Student: How can a nanobody cover a largely helical surface where greasy side chains lie among polar and charged ones, without leaving buried polar groups unpartnered? That is the problem posed by the calponin-homology domain of Caenorhabditis elegans nuclear anchorage protein 1.

The target: KAQKNTFTRWINFHLEEHSSSGRIEDLFEDIRDGVLLCHLIEVLTGEALAVHKGRVSKRVHHIANLTTALTVLRRRGLELINNNAADIADGNPRIVLGLIWQIILHFQ

The starting nanobody: EVQLVESGGGLVQPGRSLTLSCAASGFTVSGNNVGWYRQAPGKQRELVAAINDELILYADSVKGRFTISRDNAKNSIYLQMNSLRPEDTALYYCAAWLGSTLQRYWGQGTQVTVSS

Structure prediction before any mutation:
Amino acid sequence: KAQKNTFTRWINFHLEEHSSSGRIEDLFEDIRDGVLLCHLIEVLTGEALAVHKGRVSKRVHHIANLTTALTVLRRRGLELINNNAADIADGNPRIVLGLIWQIILHFQ
Amino acid sequence: EVQLVESGGGLVQPGRSLTLSCAASGFTVSGNNVGWYRQAPGKQRELVAAINDELILYADSVKGRFTISRDNAKNSIYLQMNSLRPEDTALYYCAAWLGSTLQRYWGQGTQVTVSS
């Protein structure tokens, strides 16, 4: 729980630099659609990512966003062995915390 | 003042073990992200292991051989290195990520040399 709050503050610190991004209010729910994760990666890498923000057919777009994010991270050298888009879209707390921590360890 | 002081490095033969220690001051190990990095000559510094209150991560190259731990009462972090190989030869650094920006702090490092 303490790590959830710490990681949330870290993500939001970086998202302040993103001109069109929202913020994390509940990490395990707000990461699920992949939008904020893609925005974080854009800030950290300087790359533009294709992000789906549509209101309809949510899971297909969630998986697409998460797959885009994971693909960029793996290209940047993150191993992400136990991470897949479906588990993150399901909001699995341990998978989400592990993902964010690997991002922090890589970019900090 | 944040400080990280590593100890326990040395010269050992392949297959042997060493334990590295890191004494932390200026912050508490409990509640914070801490870990170990290493840098071999001519290579980039790489993560070896990291630990926080909830999770432990290992580099693939050390899984099953190295164990990270911490002692919150002594405010210290440890790296137990078993089955050492020549490719583990490096300067080993203790690291901590502190504050809301998770700024990374380094120790000065302790040398581990694995050689016949």
């Amino acid at each position: 729980k303490a790590q959830k709050n710490t990681f949330t503050r870290w993500i939001n610190f970086h998202l302040e630099e993103h001109s069109s991004s929202g913020r994390i209010e509940d990490l395990f729910e707000d990461i699920r659609d992949g939008v904020l994760l893609c925005h974080l990666i854009e800030v950290l890498t300087g790359e533009a990512l294709a992000v789906h923000k549509g209101r309809v057919s949510k899971r297909v777009h969630h998986i697409a966003n998460l797959t885009t994010a994971l693909t960029v991270l793996r290209r940047r050298g993150l191993e992400l062995i136990n991470n897949n888009a479906a588990d993150i879209a399901d909001g699995n707390p341990r998978i989400v915390l592990g993902l964010i921590w690997q991002i922090i360890l890589h970019f900090q | 003042e944040v400080q990280l002081v590593e100890s326990g490095g040395g010269l050992v033969q392949p297959g042997r073990s060493l334990t590295l220690s890191c004494a932390a001051s200026g912050f508490t190990v409990s509640g914070n992200n801490v870990g170990w990095y290493r840098q071999a000559p001519g290579k980039q510094r790489e993560l070896v292991a990291a630990i926080n209150d909830e999770l432990i991560l290992y580099a693939d190259s050390v899984k099953g051989r190295f164990t990270i731990s911490r002692d919150n009462a002594k405010n210290s972090i440890y790296l137990q290195m078993n089955s050492l190989r020549p490719e583990d030869t490096a300067l080993y650094y203790c690291a901590a990520w502190l504050g809301s920006t998770l700024q990374r702090y380094w120790g000065q490092g302790t040398q581990v040399t694995v050689s016949s």

Tutor: Every structure and binding effect here is computed, not measured. Numbering runs sequentially along each chain, with no antibody scheme. Each step alters the parent sequence, meaning the best nanobody so far.

Student: In CDR2, Asn52 lies against target Gln3 and Trp101, while Glu54 touches Gln3 and hydrogen-bonds to the target's Lys1 backbone. What do N52L and E54S do?

Tutor: Computed binding goes down sharply. No reliable complex emerges, so contacts cannot apportion the blame.

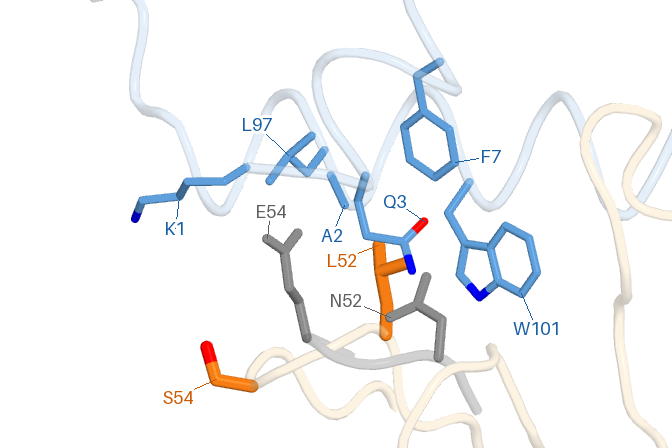
N52L and E54S near target Lys1, Gln3 and Trp101, with old side chains gray, new ones orange and target residues blue. These views use one predicted model apiece and draw its polar contacts as dashes; the text follows the consensus of the predictions, so the two can differ.

Student: And N52L alone, beside the same Gln3 and Trp101?

Tutor: It ranks far lower too, again without a dependable structure. Leucine is enough to do the harm, perhaps through its shape or lack of polarity.

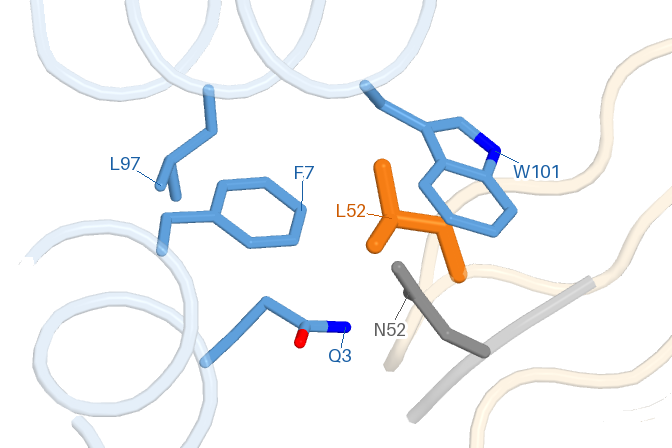
N52L near target Gln3 and Trp101.

Student: Gly31 in CDR1 only grazes target Gln3. What about G31Q?

Tutor: It is predicted to be tolerated, but isn't kept. The glutamine finds no lasting partner, which may explain the indifference.

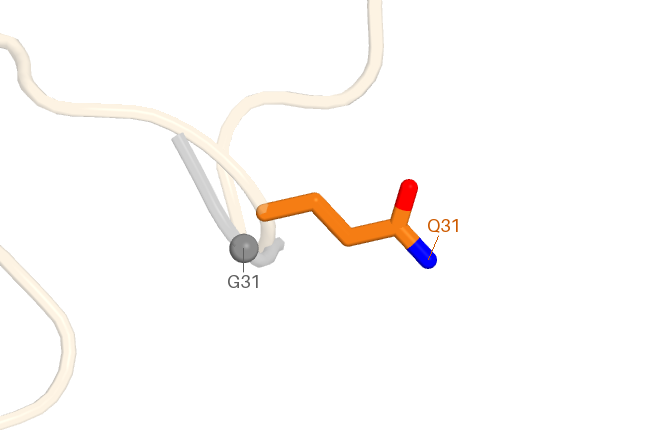
G31Q, with no target residue close enough to draw.

Student: Suppose N52S and E54D replace the pair touching target Lys1, Gln3 and Trp101?

Tutor: That design is predicted to bind more tightly and becomes the parent sequence. Ser52 hydrogen-bonds to Gln3 through both backbone and side chain and still meets Trp101, while Asp54 forms a salt bridge with target Arg94. Together these seem to outweigh hydrogen bonds lost by nanobody Asn33 and Tyr37.

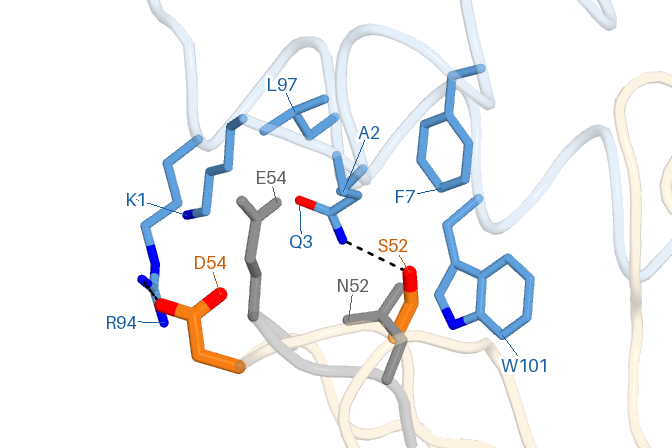
N52S and E54D near target Gln3, Arg94 and Trp101.

Student: What if S52V replaces that serine bonded to target Gln3?

Tutor: Affinity is expected to fall steeply, and the binding mode is uncertain. Valine has no hydroxyl to offer, and its branch may crowd the site.

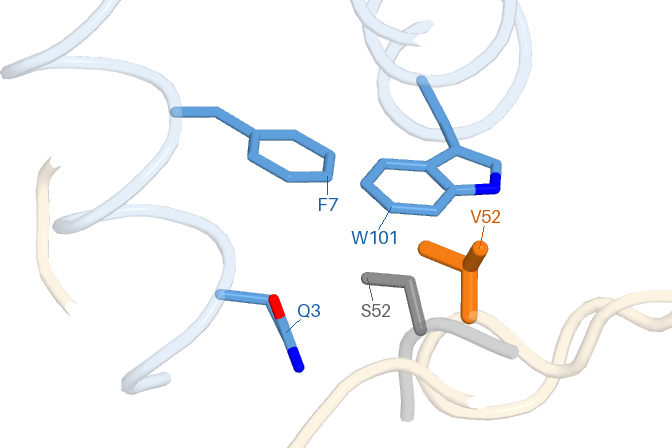
S52V near target Gln3, Phe7 and Trp101.

Student: Asn33 in CDR1 rests on target Trp101, and Asp54 pairs with target Arg94. How do N33F and D54S fare?

Tutor: They rank far lower, with no trustworthy complex. Added bulk, removal of the charge, or both could be responsible.

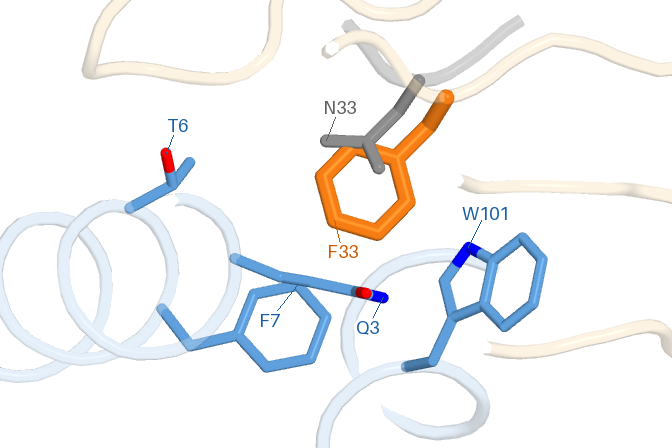
N33F near target Gln3, Thr6, Phe7 and Trp101.

Student: In CDR3, Ser100 touches target Arg9, while Thr101 meets target Phe13 and bonds through its backbone to Gln108. What about S100V with T101S?

Tutor: Computed binding goes up, and both are carried forward. Val100 reaches Phe13 as well as Arg9, and Ser101 adds a backbone hydrogen bond to target Trp10, though nanobody Leu102 leaves target Thr6. Better nonpolar coverage and backbone fit may each contribute.

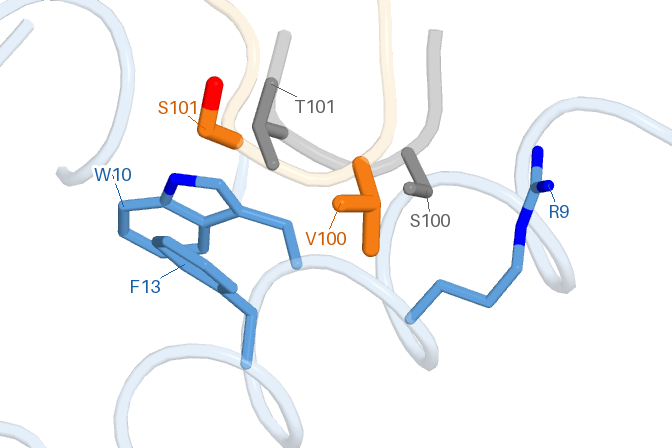
S100V and T101S near target Arg9, Trp10 and Phe13.

Student: Nanobody Trp97, also in CDR3, covers target Trp101, Leu105 and Gln108. What does W97F do?

Tutor: It ranks about level, so tryptophan stays. Phenylalanine still meets Trp101 and Leu105, suggesting a smaller ring suffices. Elsewhere, nanobody Leu55 gains a contact with target Gly98, and Leu102 loses its backbone bond to target Gln108.

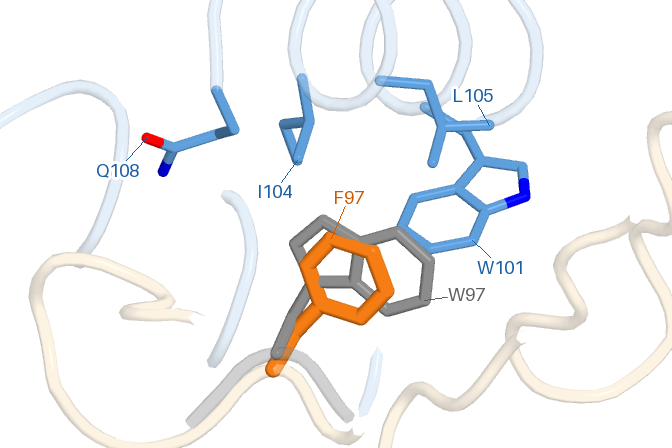
W97F near target Trp101, Leu105 and Gln108.

Student: And V100Y, where valine spans target Arg9 and Phe13?

Tutor: That variant is predicted to bind more weakly. Tyrosine touches the same residues, so the contacts don't explain the drop.

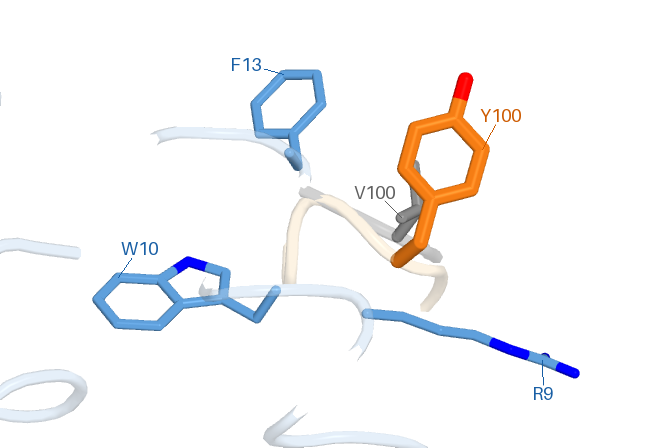
V100Y near target Arg9 and Phe13.

Student: Nanobody Asn33 leans on target Trp101, which Ile51 scarcely reaches. What about N33H with I51L?

Tutor: Computed binding hardly moves, and neither is kept. His33 adds contacts with target Gln3 and Phe7 and a hydrogen bond to Thr6, while Leu51 stays peripheral. Extra contacts need not improve a prediction.

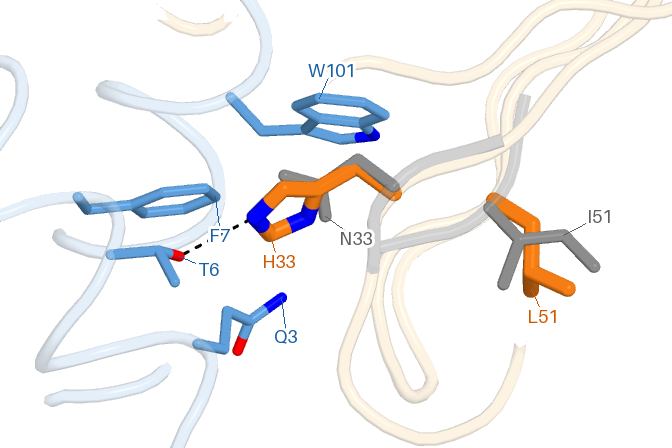
N33H and I51L near target Gln3, Thr6, Phe7 and Trp101.

Student: What if I51V, at that peripheral position, accompanies W97I, replacing the ring over target Trp101 and Leu105?

Tutor: The pair is predicted to be severely damaging, leaving no convincing complex. Losing the broad aromatic face is the likelier cause, although this step doesn't isolate it.

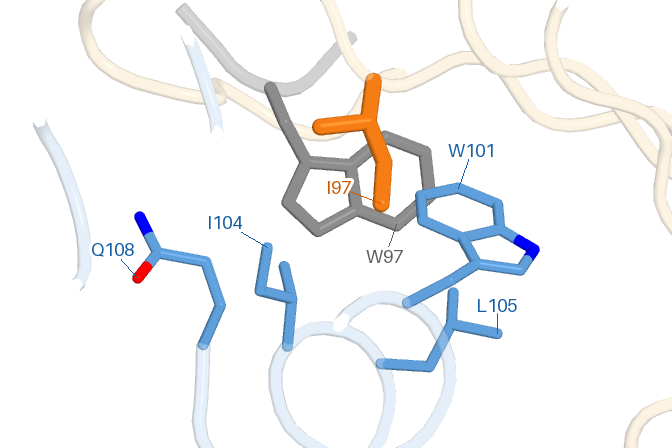
W97I near target Trp101 and Leu105.

Student: Nanobody Val100 meets target Arg9 and Phe13, and Leu102 sits against target Trp10 and Ile104, its backbone bonded to Gln108. What do V100E and L102I give?

Tutor: A much lower rank. Glu100 only brushes Arg9, forming no salt bridge, and misses Phe13. Ile102 keeps its nonpolar partners, but its backbone bond goes, as does Ser101's to target Trp10. The loop may sit less well.

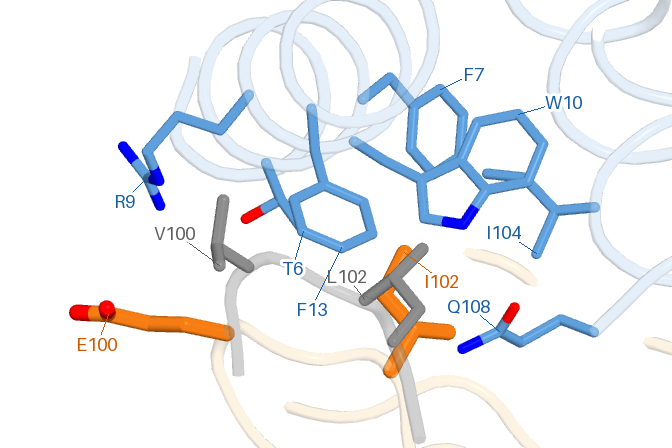
V100E and L102I near target Arg9, Trp10, Phe13 and Ile104.

Student: Ala50 in CDR2 touches target Trp101 and Leu105. How about A50M?

Tutor: It is expected to reduce affinity greatly, and no clear arrangement emerges. There is probably no room for a long side chain.

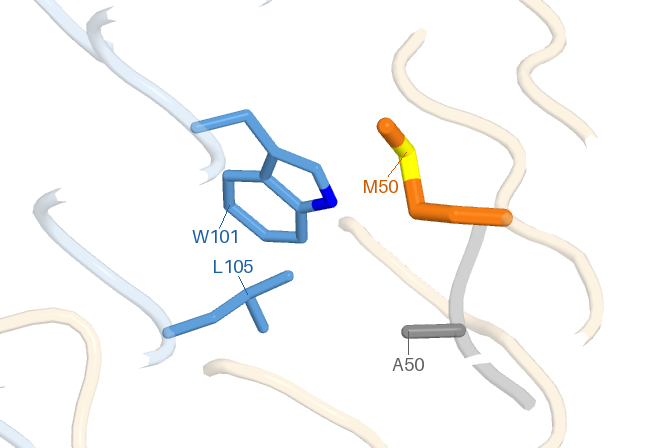
A50M near target Trp101 and Leu105.

Student: And S52R with D54S, changing the partners of target Gln3 and Arg94?

Tutor: Computed binding plunges. Arg52 touches target Gln3 and Trp101 and bonds to Thr6, but the hydrogen bonds to Gln3 vanish, and Ser54 holds nothing steadily. The new contacts apparently cannot replace those bonds and the salt bridge.

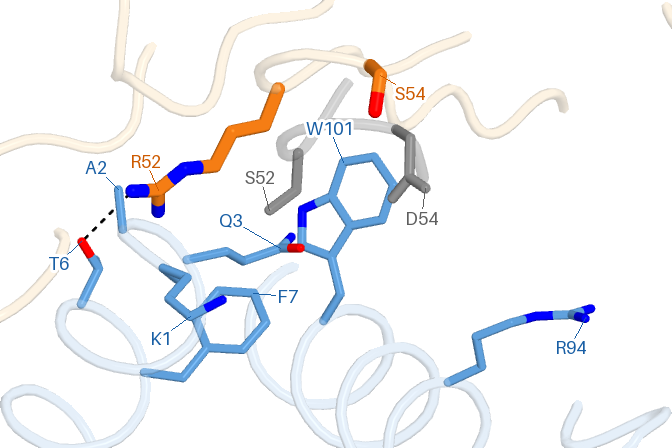
S52R and D54S near target Gln3, Thr6, Arg94 and Trp101.

Student: Leu57 in CDR2 now lies against target Leu105. What does L57K do?

Tutor: It is predicted to be advantageous and joins the parent sequence. Lysine keeps that contact and forms a salt bridge with target Glu79, while nanobody Arg104 settles against target Gln108. Lysine's hydrocarbon stem and charged tip plausibly suit this border between nonpolar and acidic surface.

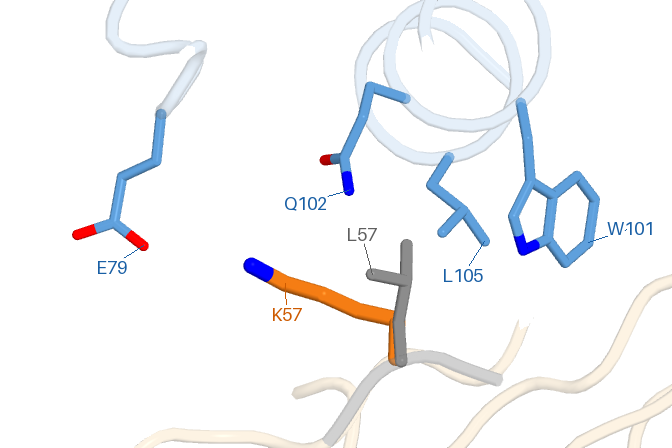
L57K near target Glu79 and Leu105.

Student: Nanobody Asn33 and Ser52 both touch target Trp101, and the serine bonds to Gln3. What about N33F with S52L?

Tutor: They rank far lower. Phe33 reaches target Trp101, Ile104 and Leu105, but Leu52 lacks the side-chain bond to Gln3, and Lys57 loses its salt bridge. The bulkier pair may displace CDR2.

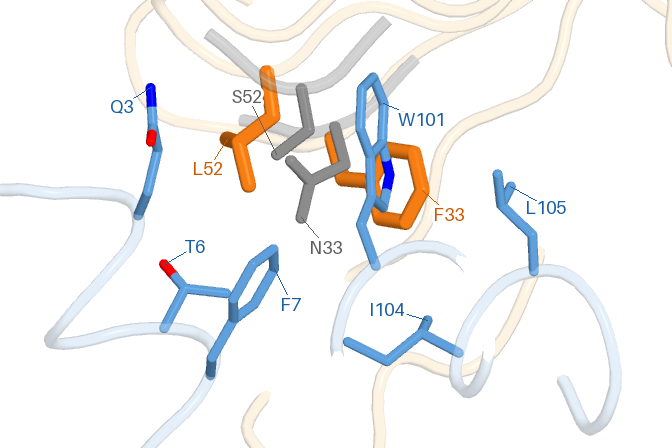
N33F and S52L near target Gln3, Trp101, Ile104 and Leu105.

Student: In CDR2, Asp53 touches target Gln3, and Leu55 nestles among target Arg94, Leu97 and Trp101. How do D53S and L55A fare?

Tutor: The design is predicted to bind much more weakly. Ser53 still meets Gln3, but Ala55 hardly reaches the target, and Ala50's contacts and Asp54's salt bridge disappear. Leucine may brace the loop, though the two substitutions aren't separated.

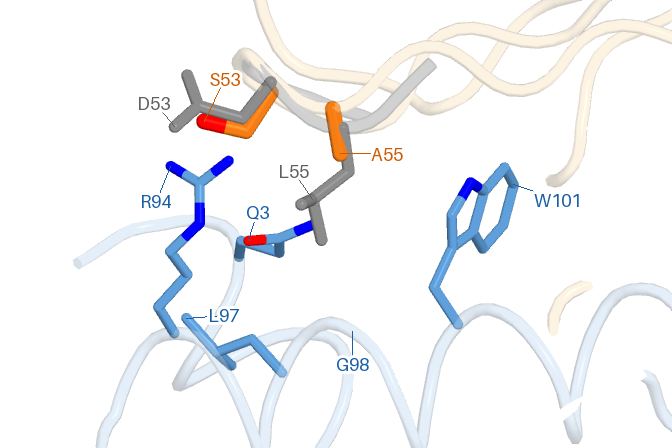
D53S and L55A near target Gln3, Arg94, Leu97 and Trp101.

Student: Nanobody Leu102 contacts target Trp10 and Ile104, while Gln103 skims target Gln108. What about L102D with Q103F?

Tutor: Computed binding drops heavily, with no reliable structure to inspect. Putting a charge against nonpolar side chains is a plausible cause, but the phenylalanine may contribute.

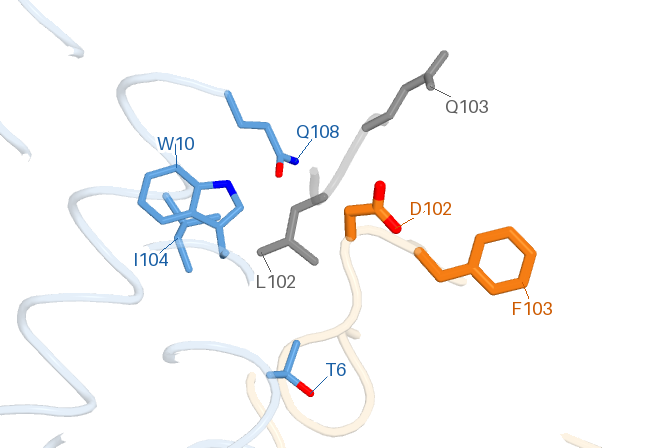
L102D and Q103F near target Trp10, Ile104 and Gln108.

Student: Nanobody Ser101 touches target Phe13, and its backbone bonds to Trp10 and Gln108. What does S101P do?

Tutor: It is predicted to be very damaging. Proline still meets Phe13, but both bonds go, and nanobody Val100 loses Phe13. Proline lacks a backbone NH and restricts the chain, which probably reshapes the loop.

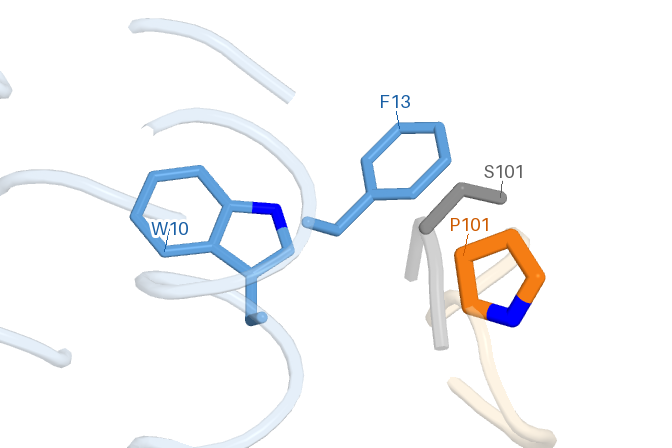
S101P near target Trp10 and Phe13.

Student: Which design comes out best overall?

Tutor: The one carrying N52S, E54D, L57K, S100V and T101S. It ranks far higher than the start, and its interface is modelled with confidence.

Its sequence: EVQLVESGGGLVQPGRSLTLSCAASGFTVSGNNVGWYRQAPGKQRELVAAISDDLIKYADSVKGRFTISRDNAKNSIYLQMNSLRPEDTALYYCAAWLGVSLQRYWGQGTQVTVSS

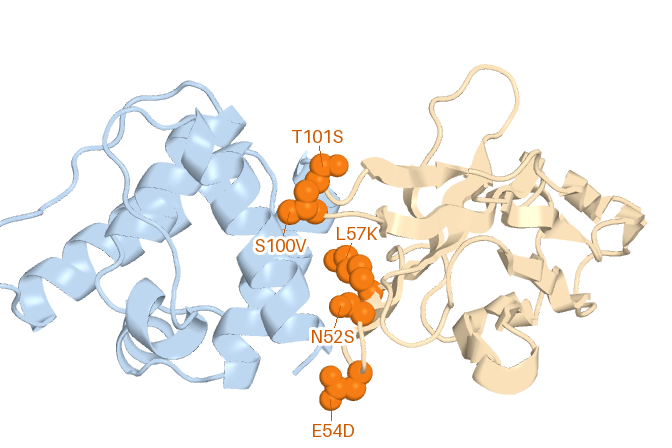
The final complex, with the target pale blue, the nanobody pale orange and side chains that differ from the start as orange spheres.

Student: So what does this target want from a binder?

Tutor: The predictions favor a snug nonpolar cover around target Trp101 and Leu105, with a small alanine at nanobody position 50, leucine at 55 and an aromatic ring at 97. Around it, they favor small, polar Ser52 for target Gln3, Asp54 for target Arg94 and Lys57 for target Glu79. In CDR3, they favor Val100 against target Arg9 and Phe13, Leu102 against target Trp10 and Ile104, and a backbone at 101 free to hydrogen-bond.

They argue against a long side chain at 50, greasy ones at 52, tyrosine at 100 and proline at 101. Less certainly, because those substitutions come in pairs, they also discourage removing the charge at 54, shrinking 55, losing the ring at 97 and placing acids at 100 or 102.